The target was a DUF2007 domain-containing protein from Pseudomonadota.

Target sequence: MKKLYSSDDHVELQLLKSKLAEEGIICFLKNEAPPAAGEIPPVMAQPELWVIEDQDYAKAMTILQSEMKRLREPRTAWRCPQCGERLEGQFDVCWKCGHSRT

Starting nanobody, numbered sequentially along the chain: QVQLQESGGGLVQPGGSLRLSCAASGSFDRILFEGWYRQAPGKQREQVATITIRGTLDYADSVKGRFTISRDNAKNTVYLQMNSLKPEDTAVYYCNAMFQITMFGDLESWGQGTQVTVSS

This is the structural model for those sequences.
Amino acid sequence: MKKLYSSDDHVELQLLKSKLAEEGIICFLKNEAPPAAGEIPPVMAQPELWVIEDQDYAKAMTILQSEMKRLREPRTAWRCPQCGERLEGQFDVCWKCGHSRT
Amino acid sequence: QVQLQESGGGLVQPGGSLRLSCAASGSFDRILFEGWYRQAPGKQREQVATITIRGTLDYADSVKGRFTISRDNAKNTVYLQMNSLKPEDTAVYYCNAMFQITMFGDLESWGQGTQVTVSS
């Protein structure tokens, strides 16, 4: 098992986990430090995204980096190249003709 | 809402054998990995053996060739066969598993531990 990424952004982690699952990569979220006898850390450990199989690490890291770049792109308005409709940055699909931004 | 129950610990002589069992129960979709950890008095907990949902095995160097982890998926039970036991194997042995409960959640759980004592 290998750690891919740590973040306090649980929504980001769930999106990344879902994307990896779509690509057939088994992963899990670990949100505690390694277990220690009898005590919870005073501060919750930062959540961690892990792959189960070491052989999936390189592919998983590539997918994660690409997805993080996409998630962190500035949310700029765009114009549908198919029908010309202007759309706000949070929309990935044209409401008028169904054309996907990507 | 998930439970791990260890059994099979005890007192044995050096060179003896024990088989630990860990039964998983409760509400979950699947188990992503399972394993055994141990903690001796005054020491940190250490990994002994793990098995993934794909069947990938990993052992601590100190137990390779002596311990074998196996799983019965029909019973949701993992076993640790401990052969050629040494006094340094004396510890509380904990079962560990990562449960997938929902599409949105994963839960790591620990058993309460079972004592293994290797003494002449």

All structures and binding effects described here were computed, and none was measured.

The first mutant combined Phe33Tyr in CDR1 with Arg54Gly in CDR2. Phe33 had rested against the target's Met1, Phe28 and Ile52, and Arg54 against its Ile26 and Glu53. Predicted binding was about the same, so the starting design remained the current lead. Tyr33 kept target Met1 and Phe28 but lost Ile52, and Gly54 only grazed target Glu53. This suggested that the long arginine side chain was dispensable.

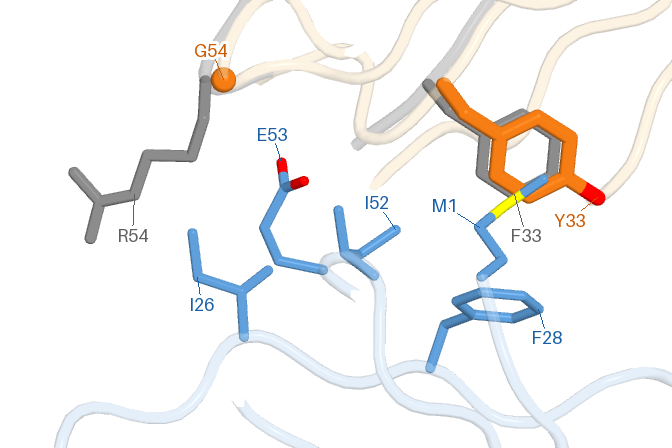
Phe33Tyr and Arg54Gly near target Met1, Ile26, Phe28, Ile52 and Glu53, with old side chains in gray, new ones in orange and target residues in blue. These views use one predicted model apiece and draw its polar contacts as dashes; the text goes by what most predictions agree on, which may be fewer bonds.

Next came Leu32Phe, Arg54His and Asp106Thr. Leu32 in CDR1 had brushed target Ile26, Cys27, Phe28 and Ile52, while Arg54 lay on target Ile26 and Glu53. Asp106 in CDR3 had formed a salt bridge with the target's Lys17, leaned on its Phe28 and hydrogen-bonded to its Leu29 backbone. The mutant underperformed in silico, and no reliable bound structure emerged. Losing the aspartate's charge was a plausible cause, though the other mutations could have contributed.

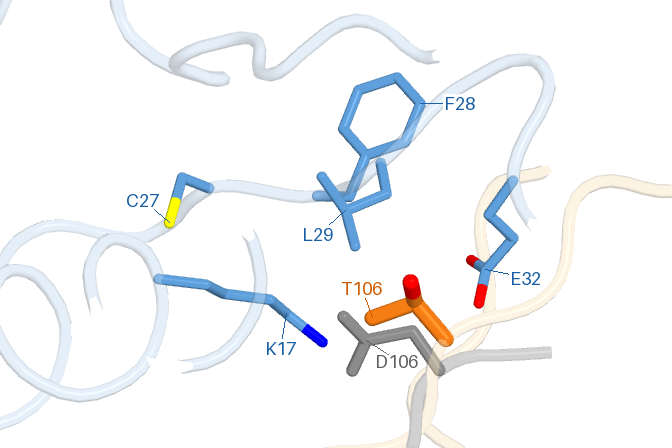
Asp106Thr with target Lys17, Cys27, Phe28, Leu29 and Glu32.

Phe104Leu and Glu108Lys both fell in CDR3, where Phe104 had no consistent target contact and Glu108 just reached target Lys30. Together they were predicted to diminish binding sharply. The nanobody could not be placed with confidence. A lysine near target Lys30 may have been repelled, or Phe104 may have supported the loop's shape, but the sparse original contacts did not explain so large a drop.

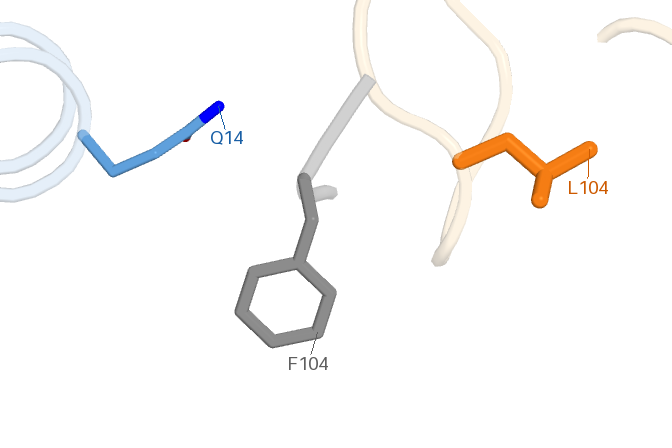
Phe104Leu near target Gln14, overlaid on the current lead's pose.

Thr56Asp changed a single CDR2 residue, which had hydrogen-bonded to target Glu53. It was expected to hurt binding. Asp56 put a negative charge beside that glutamate, the nanobody shifted, and binder Thr52 lost both its hydrogen bond and its packing with target Glu53. Repulsion was the likely reason: a threonine hydroxyl can donate a hydrogen bond to a carboxylate, whereas a second carboxylate pushes it away.

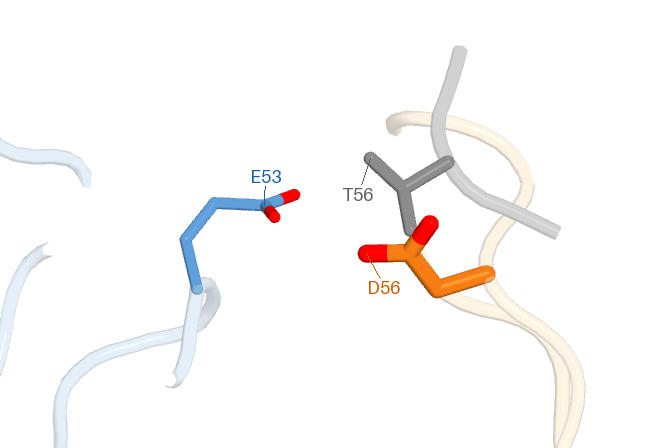
Thr56Asp beside target Glu53.

Another mutant carried Arg30Asn, Leu32Gln and Asp106Arg. Arg30 in CDR1 had no regular partner, Leu32 skimmed the hydrophobic patch around target Phe28, and Asp106 paired with target Lys17. This combination underperformed badly in silico and gave no dependable binding geometry. Arginine probably turned an attraction to target Lys17 into a repulsion, and a polar glutamine may have suited the greasy patch poorly.

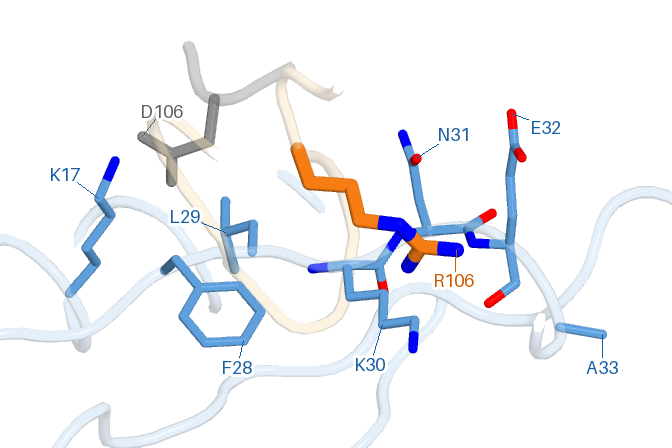
Asp106Arg superimposed on the current lead's pose, with target Lys17 and the stretch from Phe28 to Ala33.

Phe104Trp, Asp106Phe and Glu108Asp were then tried together in CDR3. Of the old residues, only Asp106 was firmly engaged, through target Lys17, Phe28 and Leu29, while Glu108 lightly touched target Lys30. A large loss of binding was predicted, with the complex left uncertain. Phenylalanine could supply neither the salt bridge nor a side-chain hydrogen bond, which may have accounted for part of the loss.

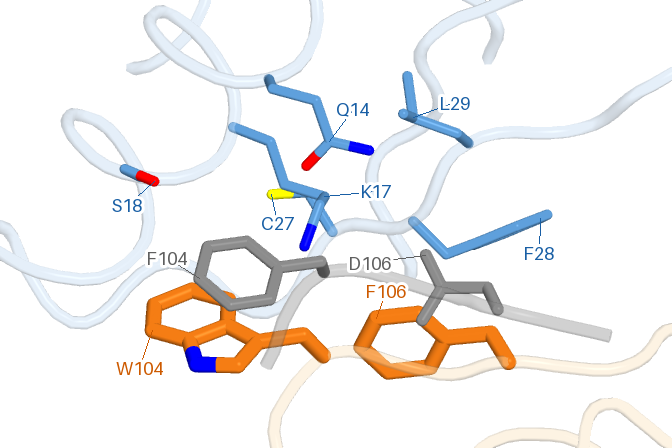
Asp106Phe and Phe104Trp with target Gln14, Lys17, Ser18, Cys27, Phe28 and Leu29.

Arg54Val was paired with Gly105Lys. Arg54 had lain against target Ile26 and Glu53, and Gly105 in CDR3 had no lasting contact. The pair was predicted to boost binding, and this mutant became the current lead. Val54 still touched target Glu53, Lys105 grazed target Lys17 and Glu32, and the backbone of binder Met103 gained a hydrogen bond to target Lys17. Replacing a flexible glycine may have steadied CDR3, although neither mutation was tested alone.

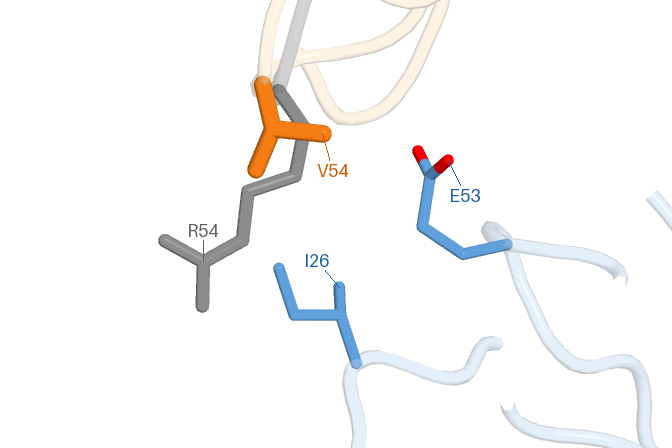
Arg54Val next to target Ile26 and Glu53.

On that background came Glu34Asp, Val54Asp and the reversion Lys105Gly. Glu34 in CDR1 had no stable target contact, Val54 sat against target Glu53, and Lys105 brushed target Lys17 and Glu32. The set was expected to hurt binding severely. Asp34 remained unengaged, while Asp54 pressed a like charge against target Glu53. Backbone hydrogen bonds from Met103 to target Lys17 and from Phe104 to target Gln14 also disappeared. Repulsion in CDR2 and a looser CDR3 were both reasonable explanations.

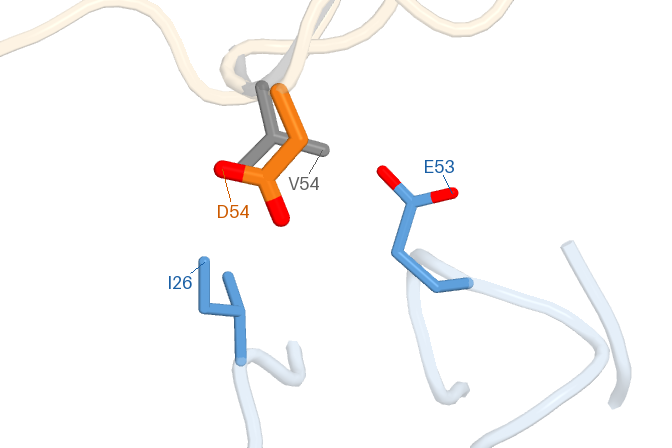
Val54Asp with target Ile26 and Glu53.

Met98Trp altered a CDR3 residue whose only packing partner had been target Phe28. The mutant outperformed the current lead in silico and replaced it. Trp98 spread across the target's Met1, Phe28, Lys30, Trp50 and Ile52. Nearby, binder Leu32 settled onto target Ile26 and Ile52, while binder Phe33 gave up target Phe28. The broad indole ring apparently covered a largely hydrophobic surface that methionine had left open, and here the gain belonged to a single mutation.

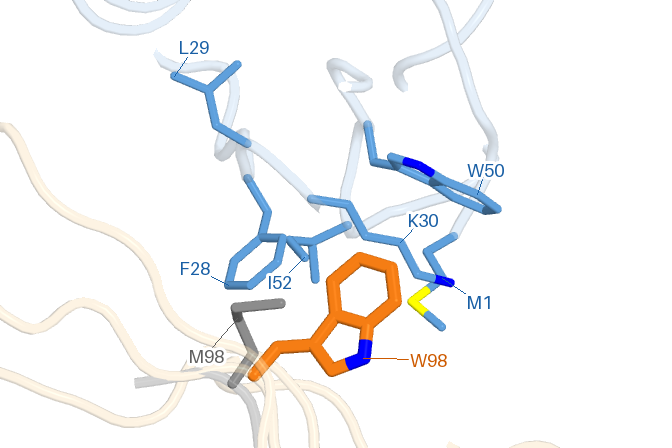
Met98Trp among target Met1, Phe28, Leu29, Lys30, Trp50 and Ile52.

Thr52Tyr and Asp106Gln followed. Binder Thr52 in CDR2 had contacted target Ile52 and Glu53, hydrogen-bonding to the latter, and Asp106 held target Lys17, Phe28 and Leu29. Predicted binding diminished greatly, and no trustworthy arrangement of the two proteins was found. Tyrosine may have been too bulky for the threonine's place, and glutamine, though still able to hydrogen-bond, lacked the charge for a salt bridge.

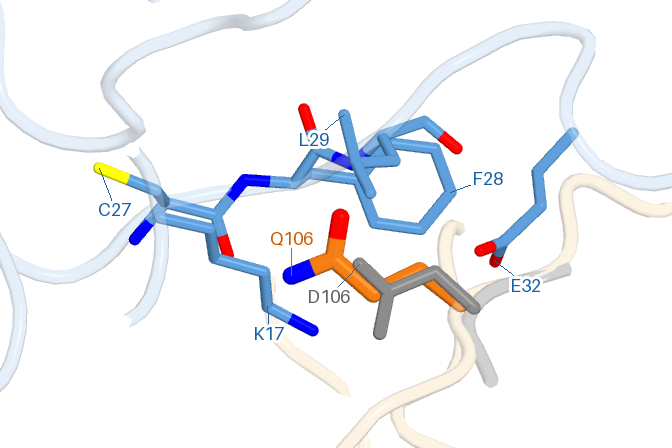
Asp106Gln laid over the current lead's pose, with target Lys17, Cys27, Phe28, Leu29 and Glu32.

The next mutant combined Phe33Glu, Ile53Val and Gln100Glu. Phe33 had rested on target Met1, binder Ile53 had skimmed target Ile26, and Gln100 in CDR3 had no persistent partner. It underperformed by a wide margin in silico. Contacts at the mutated positions hardly changed, but Trp98 lost its hold on target Trp50 and Ile52. One reading was that a carboxylate at position 33 disturbed the hydrophobic cluster around the tryptophan.

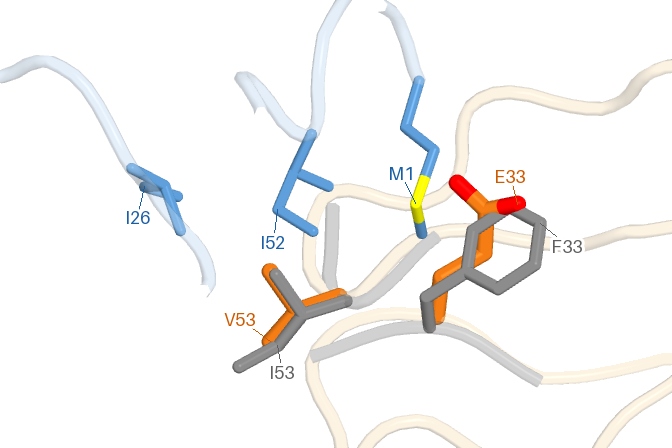
Phe33Glu and Ile53Val near target Met1, Ile26 and Ile52.

Phe99Leu, Met103Lys and Glu108Asn were all in CDR3. Phe99 had lightly touched target Phe28, Met103 had brushed target Lys17, and Glu108 in this lead lay against target Phe28. These mutations were expected to hurt binding. Leu99 and Lys103 kept the same faint contacts, but Asn108 barely reached target Phe28, and Trp98 came away from target Ile52. Looser packing over the target's strands seemed the likeliest cause.

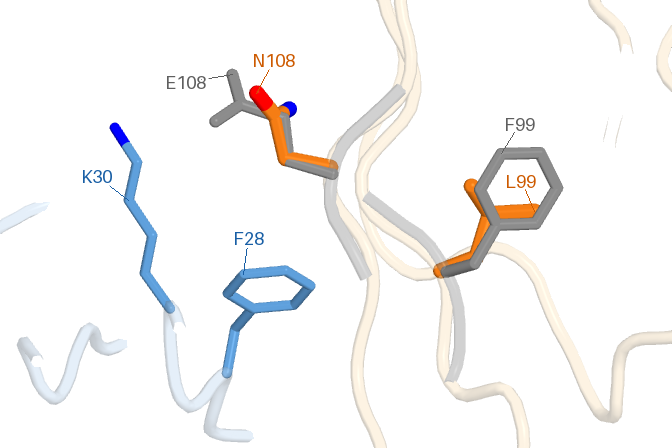
Glu108Asn and Phe99Leu with target Phe28 and Lys30.

Leu32Val, Phe33Val and Glu34Asp shortened three neighboring CDR1 side chains. Leu32 had sat on target Ile26, Phe28 and Ile52, Phe33 had touched target Met1, and Glu34 had no consistent contact. The trio was predicted to boost binding and was carried forward as the current lead. Val32 kept the leucine's partners, Val33 reached target Ile52 as well as Met1, and Asp34 stayed unengaged. In CDR3, Gln100 now hydrogen-bonded to the target's Cys27 backbone and leaned on its Phe28, while Asp106 added packing against target Leu29. A less bulky CDR1 may have let CDR3 seat more closely, though the credit could not be divided.

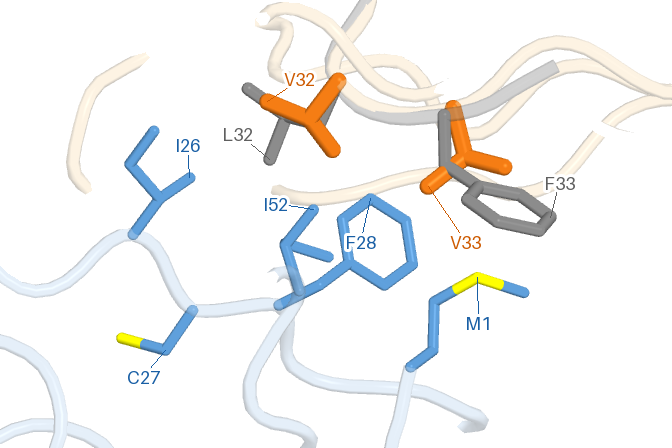
Leu32Val and Phe33Val with target Met1, Ile26, Cys27, Phe28 and Ile52.

Arg30Tyr, Val32Ile and Leu107Val came next. Arg30 had grazed target Ile26, Val32 had nestled among target Ile26, Phe28 and Ile52, and Leu107 in CDR3 had just reached target Phe28. In silico, the mutant fell far short of the current lead, and its position on the target was unresolved. Added bulk in CDR1 or an altered CDR3 shape could have been responsible, but the contacts offered no clear explanation.

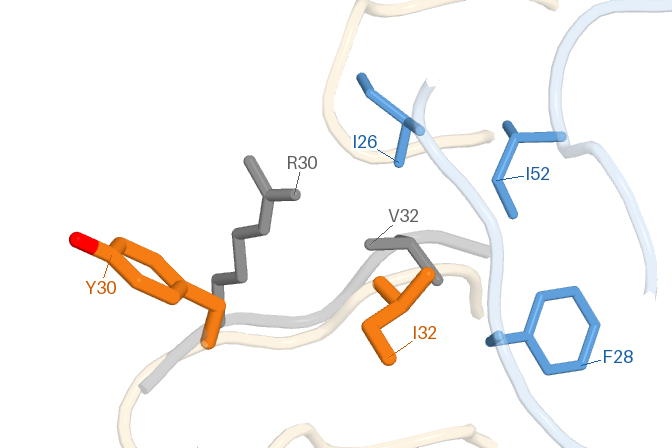
Val32Ile and Arg30Tyr near target Ile26, Phe28 and Ile52.

Val32Tyr and Val33Phe put aromatic rings where Val32 had touched target Ile26, Phe28 and Ile52 and Val33 had touched target Met1 and Ile52. They were predicted to diminish binding. Tyr32 kept the same partners, but Phe33 retained only target Met1. Gln100 lost its contacts with target Cys27 and Phe28, and the Met103 backbone lost its hydrogen bond to target Lys17. This supported the idea that large CDR1 side chains held CDR3 away from the surface.

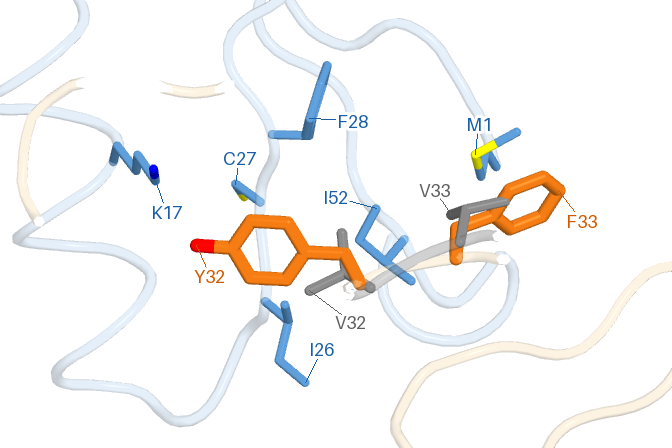
Val32Tyr and Val33Phe with target Met1, Lys17, Ile26, Cys27, Phe28 and Ile52.

Asp106Gly and Glu108Met replaced two CDR3 acids. Asp106 had a salt bridge to the target's Lys17, packing with its Phe28 and Leu29, and a hydrogen bond to its Leu29 backbone. The aspartate's own backbone also bonded to target Glu32, despite their like charges. Glu108 by now formed a salt bridge with target Lys30. The pair was expected to hurt binding greatly, and no convincing complex was obtained. Removing the partners of both target lysines was the probable reason.

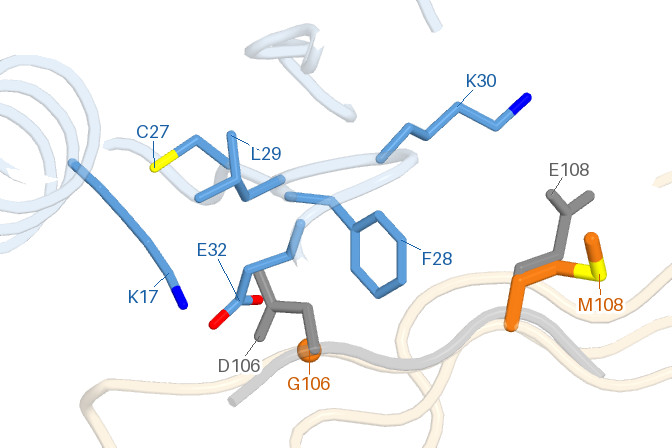
Asp106Gly and Glu108Met overlaid on the current lead's pose, with target Lys17, Cys27, Phe28, Leu29, Lys30 and Glu32.

Phe99Arg was combined with Asp106Tyr. Phe99 had only skimmed target Phe28, whereas Asp106 engaged target Lys17, Phe28, Leu29 and Glu32. The mutant underperformed heavily in silico and could not be positioned reliably. A large neutral ring probably could not reproduce the aspartate's polar network, and the new arginine may have added to the disruption.

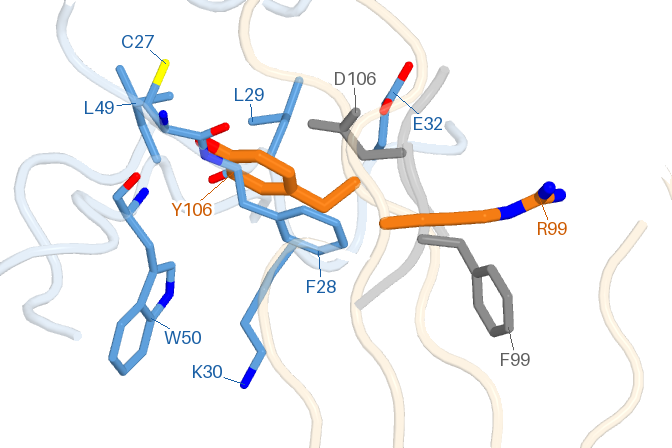
Asp106Tyr and Phe99Arg superimposed on the current lead's pose, with target Cys27, Phe28, Leu29, Lys30, Glu32, Leu49 and Trp50.

The best design overall therefore carried Leu32Val, Phe33Val, Glu34Asp, Arg54Val, Met98Trp and Gly105Lys. It far outperformed the starting nanobody in silico, and its interface was predicted with moderate confidence.

Final sequence: QVQLQESGGGLVQPGGSLRLSCAASGSFDRIVVDGWYRQAPGKQREQVATITIVGTLDYADSVKGRFTISRDNAKNTVYLQMNSLKPEDTAVYYCNAWFQITMFKDLESWGQGTQVTVSS

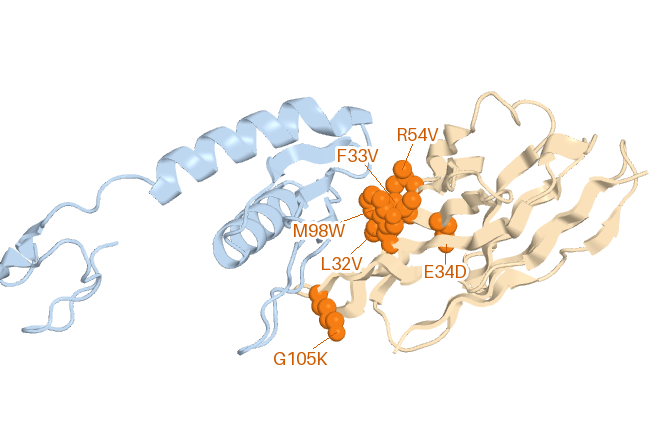
The whole final complex, with the target in pale blue, the nanobody in pale orange and side chains that differ from the start as orange spheres.

The predictions favored a binder that covered the target's hydrophobic surface at Met1, Ile26, Phe28, Trp50 and Ile52. A large aromatic residue, Trp98, suited this surface, alongside compact hydrophobic residues at binder positions 32 and 33. Those valines appeared to leave room for Gln100 to reach the target's Cys27 backbone and Phe28.

Around that core, the predictions favored matched polar groups. In CDR3, this meant Asp106 facing target Lys17 and the Leu29 backbone, Glu108 facing target Lys30, and a loop shape that offered the Met103 and Phe104 backbones to target Lys17 and Gln14, possibly helped by lysine rather than glycine at 105. In CDR2, it meant the small hydroxyl-bearing Thr52 and Thr56 bonding to target Glu53, with a neutral Val54 alongside.

The predictions disfavored acids at binder positions 54 and 56 near target Glu53, a negative charge at 33, and aromatic rings at both 32 and 33. Every mutant that replaced Asp106 or Glu108 also underperformed. Only Met98Trp and Thr56Asp were tested alone, so the other preferences remained inferences from combined mutations.